# A minibinder against a Marinomonas GNAT acetyltransferase

The target is an N-acetylglutamate synthase-like acetyltransferase of the GNAT family from Marinomonas, possibly one domain of the full protein. Its site combines helices, strands and loops, and offers hydrophobic, polar and charged groups. The binder is a three-helix miniprotein of 63 residues.

Target sequence: MNLTIRAAKIEELESIEALINRSTRELQRGVYEESEIEAALELISGLDTLIHSGQYFVAEIDRRIAGCGGVSLSLDEETSAEIRGFFVAPEYARKGVASSVFDYCEKYCSERGVKSLFLASTLSGESFYRKRGFTEIGRVQEPLSNGQFFQLVNMKKQL

Starting binder sequence: MKPLKRFRRAVREIRPGISEEELEEFIEFVKELFEESGLRKHIPDNEEYIKELLDEFYEEKRR

A model of the two together, with the target as the first chain:
């Protein structure tokens, strides 16, 4: 598998959004209700800004985007960064794509003096982050536009 | 170098004559802009994007 990690390009925004939608619908099935999944797609925000900032990355395999994810460096917190927007195409699930993007993001942050990472994980993603040294710091019920709630796990890691 | 210090340095390299007051105003402009986009306290790390944000900041000041 010839995998490369690079910064996303703004012209890829629609392709990335399509990947995110497909990934969420297929990989969260059975973890959340279908109506919760559809409403939760509305929670995805700031993608264009992260791409313009050079802080959203894609894993490319055979000239196709197999996965993506990014980081947000804090204006007010000198040593922390948020991991955001991690998604993998269903056909590439469990093949090291998410790990590769995460390792790239962690290195990116470390090189910039970041000392801690934080994120909000889906229930399905919690074990991935725990294996990478994250610990749970809380759980939240994110309200959805349809009146339902989307449970997330807030996690943190010291670098 | 810490992310905020790196950001301030990048802004000053793009605009060497920027005053401390203008720099703080720019930082607030960026914070407000990104919060509306759902990214709280985000620092861009791309020099060309920082230049674009500075251009937008000064255009807003002229209005």
């Amino acid at each position: 598998m010839n995998l490369t990690i690079r910064a996303a390009k703004i012209e890829e925004l629609e392709s990335i959004e399509a990947l995110i939608n497909r990934s969420t619908r297929e990989l969260q099935r059975g973890v959340y209700e279908e109506s919760e999944i559809e409403a939760a797609l509305e929670l995805i925000s700031g993608l264009d800004t992260l791409i313009h900032s050079g802080q959203y990355f894609v894993a490319e395999i055979d000239r196709r985007i197999a996965g993506c994810g990014g980081v947000s460096l804090s204006l007010d917190e000198e040593t922390s960064a948020e991991i955001r927007g991690f998604f993998v195409a269903p056909e590439y699930a469990r093949k090291g794509v998410a790990s590769s993007v995460f390792d790239y993001c962690e290195k990116y942050c470390s090189e910039r003096g970041v000392k801690s990472l934080f994120l909000a994980s889906t229930l399905s993603g919690e074990s991935f982050y725990r294996k990478r040294g994250f610990t749970e710091i809380g759980r939240v019920q994110e309200p959805l536009s349809n009146g339902q709630f989307f449970q997330l796990v807030n996690m943190k890691k010291q670098l | 170098m810490k992310p905020l210090k790196r950001f301030r340095r990048a802004v000053r390299e793009i605009r060497p004559g920027i005053s401390e007051e203008e720099l703080e105003e720019f930082i607030e402009f960026v914070k407000e802009l990104f919060e509306e986009s759902g990214l709280r306290k985000h620092i861009p790390d791309n020099e060309e994007y920082i230049k674009e944000l500075l251009d937008e900041f000064y255009e807003e000041k002229r209005r």

All structures and outcomes described here are computed predictions, and none has been tested by experiment. Each variant is made by editing the best binder so far, called the current lead, and is compared with it.

## The central loop and the target's backbone

The binder's central loop joins its second and third helices and runs alongside target Leu73 to Asp76. The first variant changes proline 44 to glutamate in this loop, where the proline only grazes target Ser53 and Gln55. It comes out far behind the starting design in the prediction. The binder has no reliable placement on the target, which suggests that the proline matters for the shape of the loop.

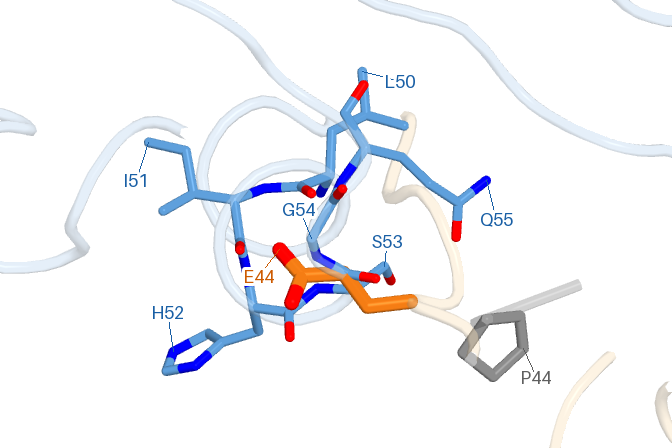
Proline 44 to glutamate, laid onto the earlier design's pose near target Ser53 and Gln55, with the old side chain gray, the new one orange and target residues blue. Here and below, any dashes link polar atoms that lie close in one sampled model; the text counts only contacts that most of the models share.

Changing proline 44 to tryptophan puts a large aromatic ring at the same point of light contact. This variant also falls far behind, with no dependable position on the target. Extra hydrophobic surface apparently cannot replace the restraint that proline puts on the backbone.

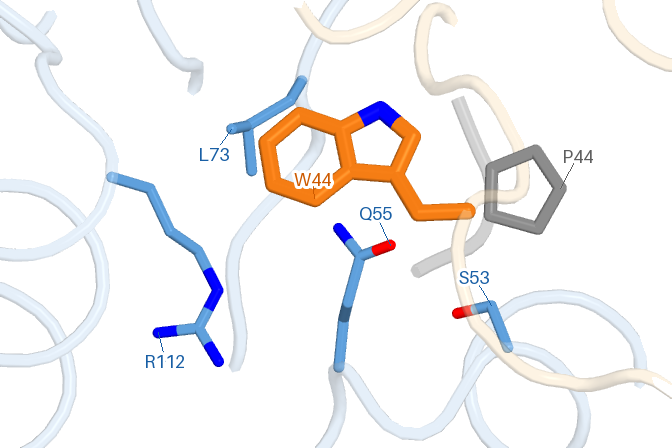
Proline 44 to tryptophan, with target Ser53, Gln55, Leu73 and Arg112.

Binder Lys41 makes a backbone-to-backbone hydrogen bond with target Leu75 and rests against target Asp76. The edit of lysine 41 to glycine comes out ahead in the prediction, and the variant becomes the current lead. The hydrogen bond stays while the packing on Asp76 goes. Glycine can adopt backbone angles that other residues find costly, so it may let the loop make that bond with less strain.

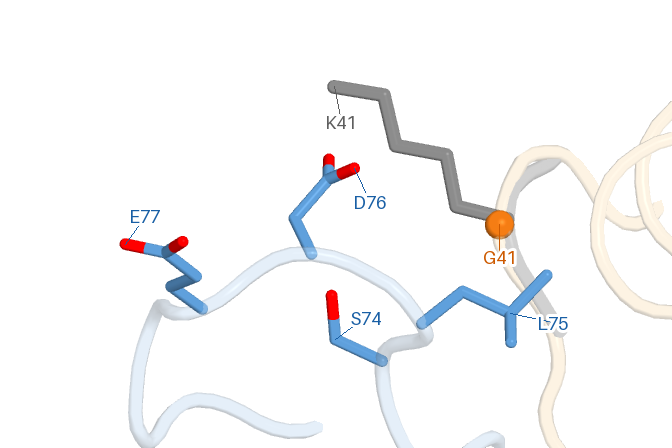
Lysine 41 to glycine, beside target Ser74, Leu75, Asp76 and Glu77.

The next variant combines glycine 41 to phenylalanine with histidine 42 to asparagine. The glycine bonds to the backbone of target Leu75, while the histidine hydrogen-bonds to target Ser53 and Ser72 and lies against the latter. The prediction puts the pair far behind, and the binder's placement becomes uncertain. The phenyl ring may crowd the loop, or the shorter asparagine may fail to span the serines, but the two effects cannot be separated.

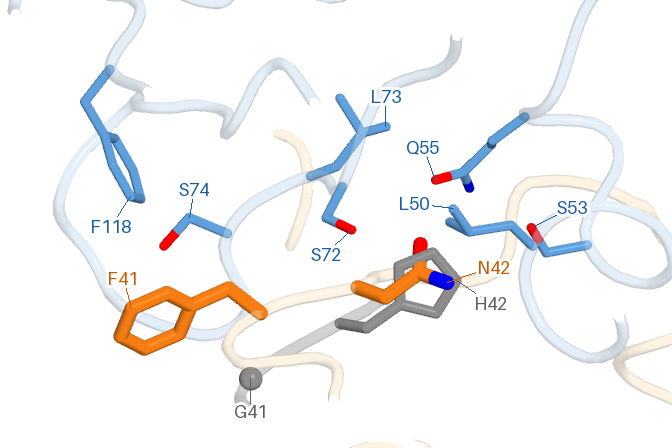
Glycine 41 to phenylalanine and histidine 42 to asparagine, with target Ser53, Ser72, Leu73 and Ser74 among the residues shown.

Binder Ile43 lies against target Leu73, Ser74 and Leu75, and its backbone hydrogen-bonds to target Gln55 and the backbone of Leu73. Changing isoleucine 43 to alanine brings the variant out ahead, so the current lead now carries Gly41 and Ala43. Alanine keeps all of those contacts. Elsewhere, binder Arg6 meets target Arg112, binder Val30 reaches target Leu75, and binder Lys31 forms a salt bridge with target Asp76, although a backbone hydrogen bond between binder Ser37 and target Gly46 is lost. The smaller side chain probably lets the helices settle closer to the target.

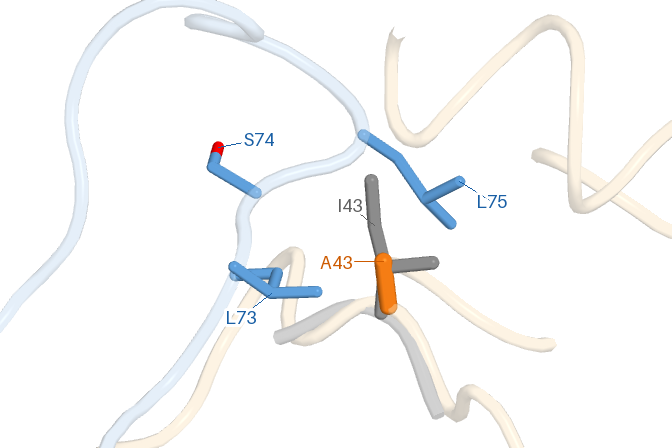
Isoleucine 43 to alanine, against target Leu73, Ser74 and Leu75.

## The amino terminus and the central loop

Near the start of the binder chain, Lys2 leans on target Glu78. With lysine 2 changed to serine, the variant comes out about level in the prediction, and the edit is not kept. The serine just brushes target Thr79 and Arg112, and binder Asp45 gains contact with target Leu73. The lysine's contact seems to contribute little.

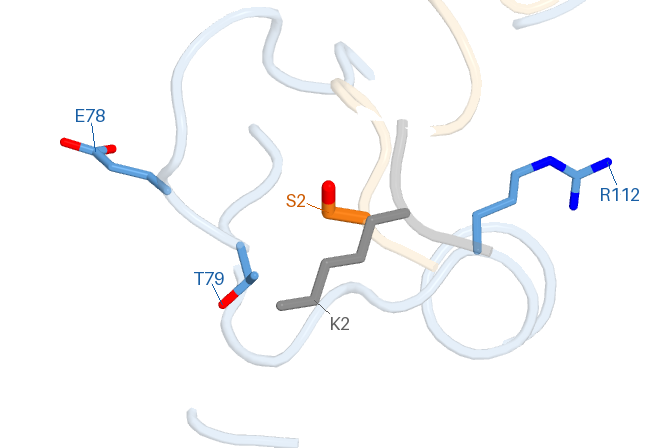
Lysine 2 to serine, near target Glu78, Thr79 and Arg112.

Methionine 1 to tryptophan is next paired with alanine 43 to methionine. Binder Met1 scarcely reaches target Glu111 and Arg112, whereas Ala43 sits directly on the target's Leu73 to Leu75 stretch. This variant lands far behind, without a well-defined complex. A long side chain at position 43 could undo the close fit of alanine, though the tryptophan may share the blame.

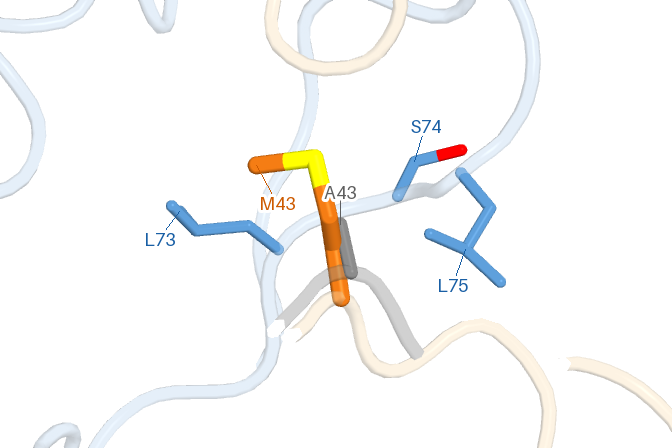
Alanine 43 to methionine, with target Leu73, Ser74 and Leu75.

Glycine 41 to valine alters only the residue that bonds to the backbone of target Leu75. In the prediction it trails far behind the current lead, and the binder cannot be placed with confidence. Since the unbranched lysine is accommodated here, valine's branch next to the backbone may be what disturbs the loop.

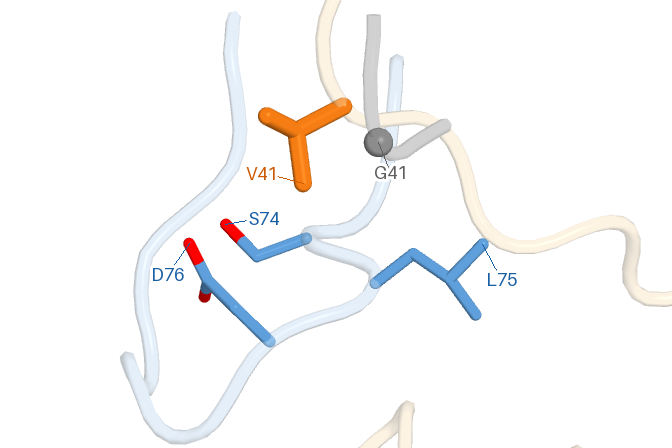
Glycine 41 to valine, beside target Ser74, Leu75 and Asp76.

Proline 44 to glycine removes the ring that skims target Ser53 and Gln55. The variant comes out far behind and has no settled arrangement on the target. Charged, bulky and minimal replacements all fare badly, which points to proline's rigidity as the useful property.

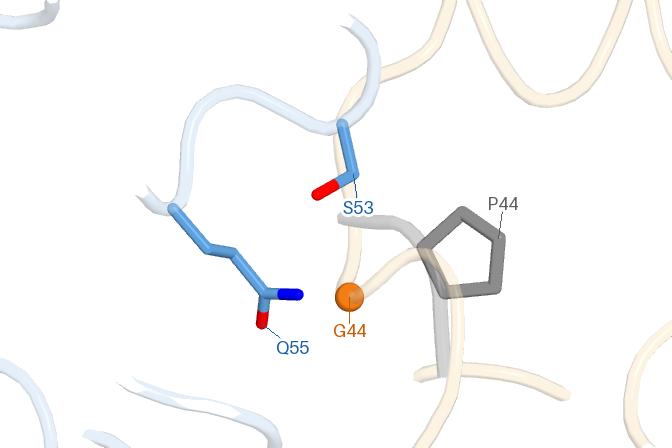
Proline 44 to glycine, near target Ser53 and Gln55.

## Around the target's His52 helix and Leu75 loop

Histidine 42 to threonine comes together with tyrosine 49 to serine. The histidine links target Ser53 and Ser72, and the tyrosine, on the binder's third helix, rests on target His52. Together the edits leave the variant far behind in the prediction, with no trustworthy contacts to examine. Both replace a ring with a short hydroxyl-bearing side chain, so lost reach or packing at either position could be responsible.

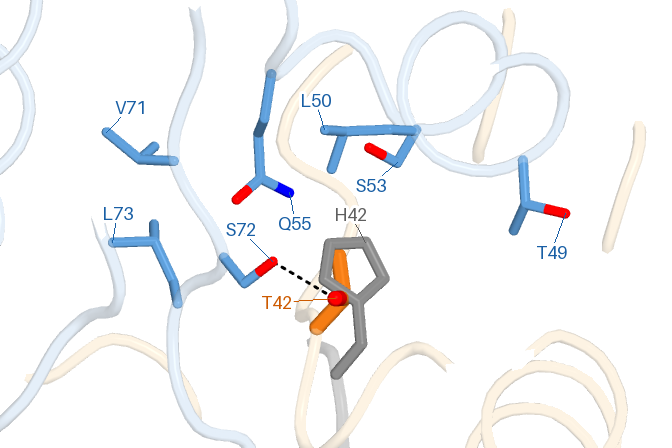
Histidine 42 to threonine, with target residues including Leu50, Ser53 and Ser72.

In the binder's second helix, Val30 touches target Leu75. Changing valine 30 to proline puts the variant far behind. The proline makes no lasting contact with the target, although binder Ser37 regains its bond to target Gly46 and binder Asp45 meets target Leu73. Proline lacks the amide hydrogen needed within a helix, so it probably distorts this one as well as giving up a hydrophobic contact.

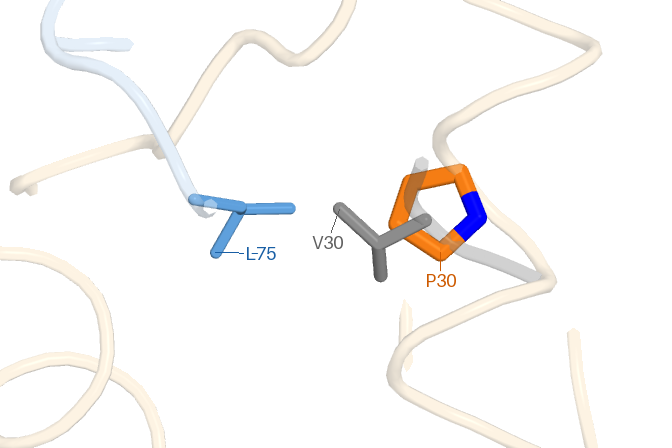
Valine 30 to proline, with target Leu75.

Another variant joins lysine 2 to arginine with leucine 39 to glutamate. The lysine touches target Glu78, and the leucine nestles among target Gly46, Thr49, Leu50 and Arg84. The result is far behind in the prediction, and no convincing complex forms. The cost of burying a carboxylate in the leucine's place is a likelier cause than the conservative edit at position 2, but neither edit is tested alone.

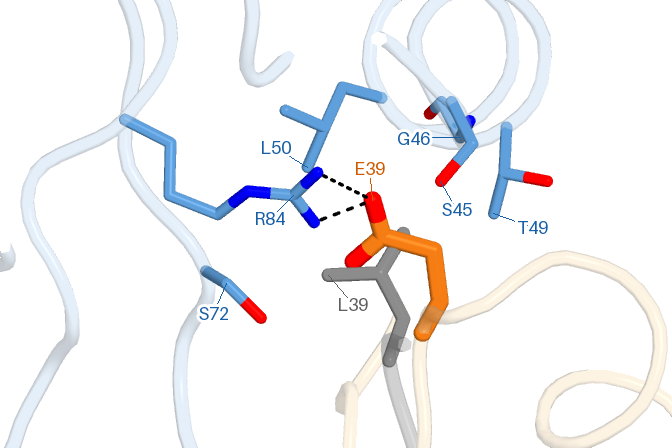
Leucine 39 to glutamate, among target Gly46, Thr49, Leu50 and Arg84.

At the end of the central loop, binder Asn46 lies against target Ser53. The edit of asparagine 46 to tyrosine comes out far behind, leaving the binder's position unresolved. The ring may be too large for this spot, or the small polar asparagine may help the loop turn into the third helix.

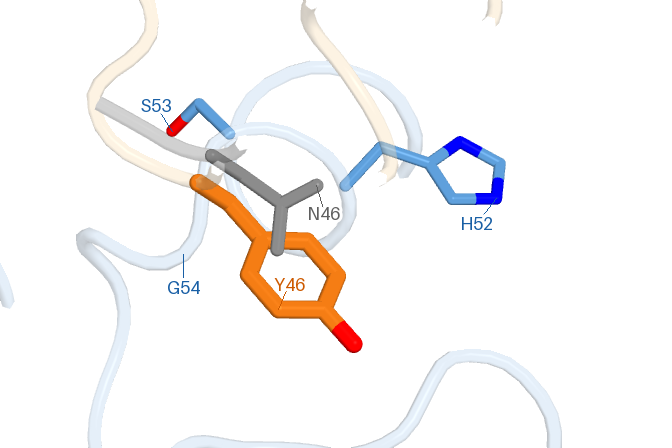
Asparagine 46 to tyrosine, beside target His52, Ser53 and Gly54.

## The surface around target Leu73

Alanine 43 to lysine replaces the methyl group lying on target Leu73, Ser74 and Leu75 with a long, charged chain. The prediction places this variant far behind and yields no secure docking. Both the length and the charge are probably hard to fit against the target's leucines.

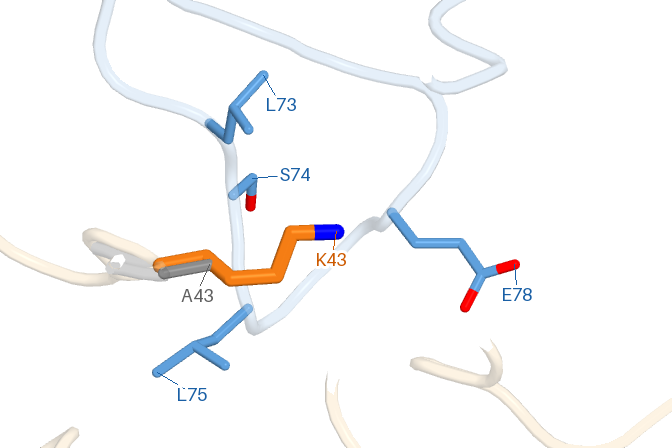
Alanine 43 to lysine, with target Leu73, Ser74, Leu75 and Glu78.

Alanine 43 to valine presents a branched hydrophobic group to the same stretch. It too comes out far behind. Valine keeps the packing and the backbone bond to target Leu73 but loses the bond to target Gln55. Binder Val30 leaves target Leu75, and the backbones of binder Ser37 and Gly38 lose their bonds to target Ser45 and Arg84, respectively, while Ser37 returns to target Gly46. This partly resembles the arrangement with isoleucine, suggesting that even modest bulk here shifts the seating of the binder.

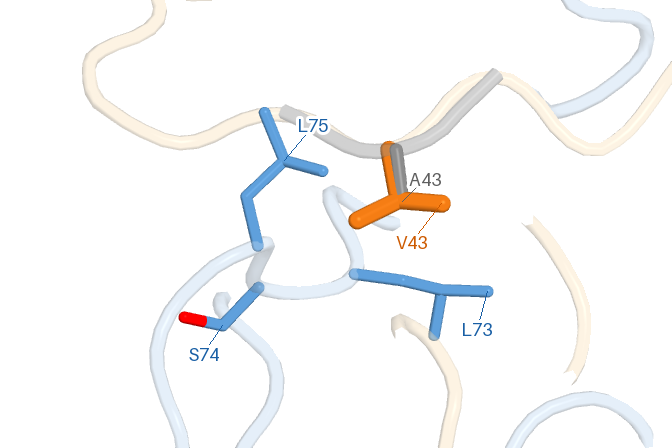
Alanine 43 to valine, against target Leu73, Ser74 and Leu75.

Proline 3 to histidine and lysine 31 to histidine are made together. The proline contacts target Leu73 and Glu78, and the lysine lies along target Leu75 and Asp76, forming a salt bridge with the aspartate. This variant ends up far behind in the prediction. Binder His3 keeps the packing and adds hydrogen bonds to the target backbone at Ser74, Glu78 and Arg112. Binder His31 still touches Leu75 but offers Asp76 only a hydrogen bond, and among other shifts, binder Ala43 loses target Ser74. The lost salt bridge may outweigh the new bonds, though the contacts do not settle which edit is at fault.

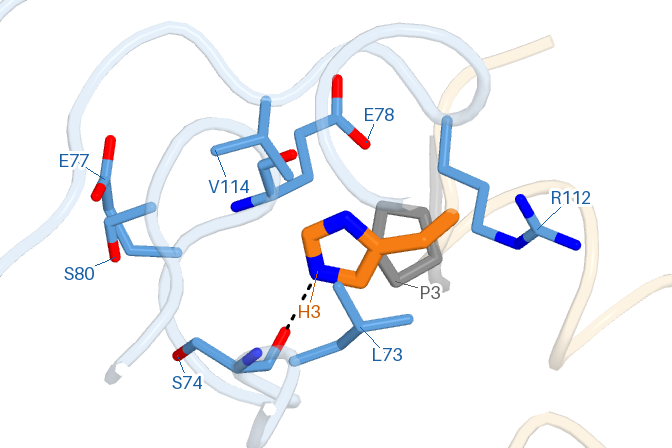
Proline 3 to histidine, with target Leu73, Ser74, Glu78 and Arg112.

## The flanking helices at target Arg112 and His52

Binder Asp45 rests on target Gln55, hydrogen-bonds to target Tyr108 and forms a salt bridge with target Arg112. Changing aspartate 45 to glutamine leaves the variant behind the current lead. Glutamine touches target Gln55 and Leu73 and bonds to Gln55 through its backbone, but the links to Tyr108 and Arg112 disappear. Binder Ala43 also loses its bond to Gln55, while binder Leu4 gains contact with target Asp76. The neutral amide seems a poor substitute for a carboxylate facing an arginine and a tyrosine hydroxyl.

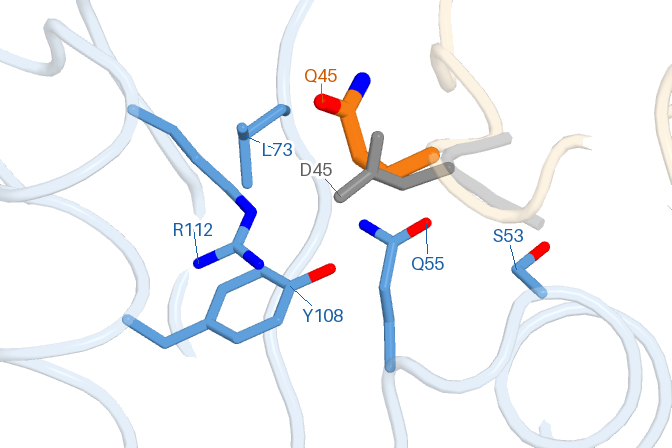
Aspartate 45 to glutamine, with target Gln55, Leu73, Tyr108 and Arg112.

In the binder's third helix, glutamate 47 to proline accompanies tyrosine 49 to phenylalanine. The glutamate has no persistent target contact, and the tyrosine lies on target His52. The pair comes out ahead in the prediction, and both edits enter the current lead. Binder Pro47 likewise makes no steady contact, Phe49 covers target His52 and Ser53, and binder Asn46 gains a hydrogen bond to the His52 backbone. Proline often suits the start of a helix, and removing the hydroxyl may help the ring settle, so either edit or both could account for the gain.

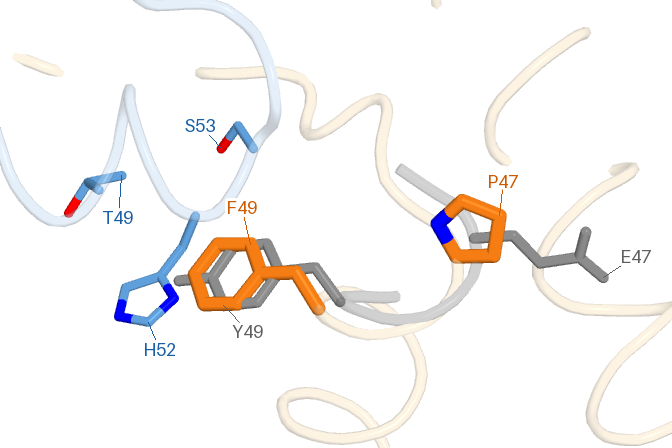
Glutamate 47 to proline and tyrosine 49 to phenylalanine, with target Thr49, His52 and Ser53.

Binder Arg6, in the first helix, lies against target Arg112, which brings two positive charges close together. Reversing one by changing arginine 6 to glutamate puts the variant far behind in the prediction. The glutamate forms no salt bridge or other steady contact with the target, although binder Leu4 picks up target Leu75. Packing between the long arginine side chains may be worth more than their repulsion costs, and glutamate may be too short to replace it.

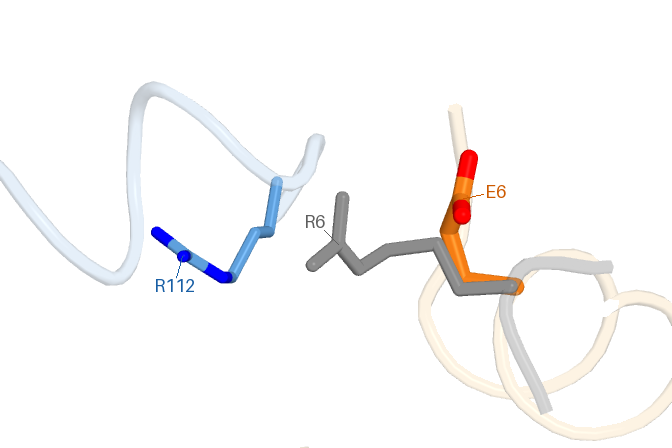
Arginine 6 to glutamate, with target Arg112.

## The interface as a whole

The best design carries four edits: lysine 41 to glycine, isoleucine 43 to alanine, glutamate 47 to proline and tyrosine 49 to phenylalanine. It comes out far ahead of the starting design in the prediction, and its interface is modelled with confidence.

Final binder sequence: MKPLKRFRRAVREIRPGISEEELEEFIEFVKELFEESGLRGHAPDNPEFIKELLDEFYEEKRR

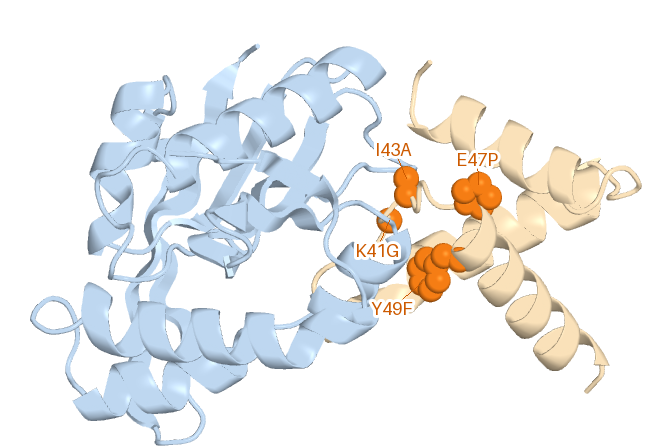
The whole final complex, with the target pale blue, the binder pale orange and the side chains that differ from the start shown as orange spheres.

The predictions favor a binder whose central loop lies close along the target and bonds to the backbone of target Leu73 and Leu75. That loop does best with glycine at 41, alanine at 43 and proline at 44. Around them, binder Leu39 supplies hydrophobic packing near target Thr49 and Leu50, and binder His42 bridges target Ser53 and Ser72, although neither is edited alone. A carboxylate at binder position 45 suits target Tyr108 and Arg112, while a compact asparagine at 46 and an aromatic ring at 49 suit target His52 and Ser53. From the helices, binder Val30 and Phe7 cover target Leu75, binder Lys31 pairs with target Asp76, and binder Arg6 reaches target Arg112.

The predictions disfavor side chains larger than alanine at binder position 43, valine at 41, a large ring at 46, proline at 30 within the second helix, and every tested replacement of Pro44. They also argue against neutralizing Asp45 or reversing the charge of Arg6. Overall, they favor preserving the loop's shape and close approach over adding bulk to it.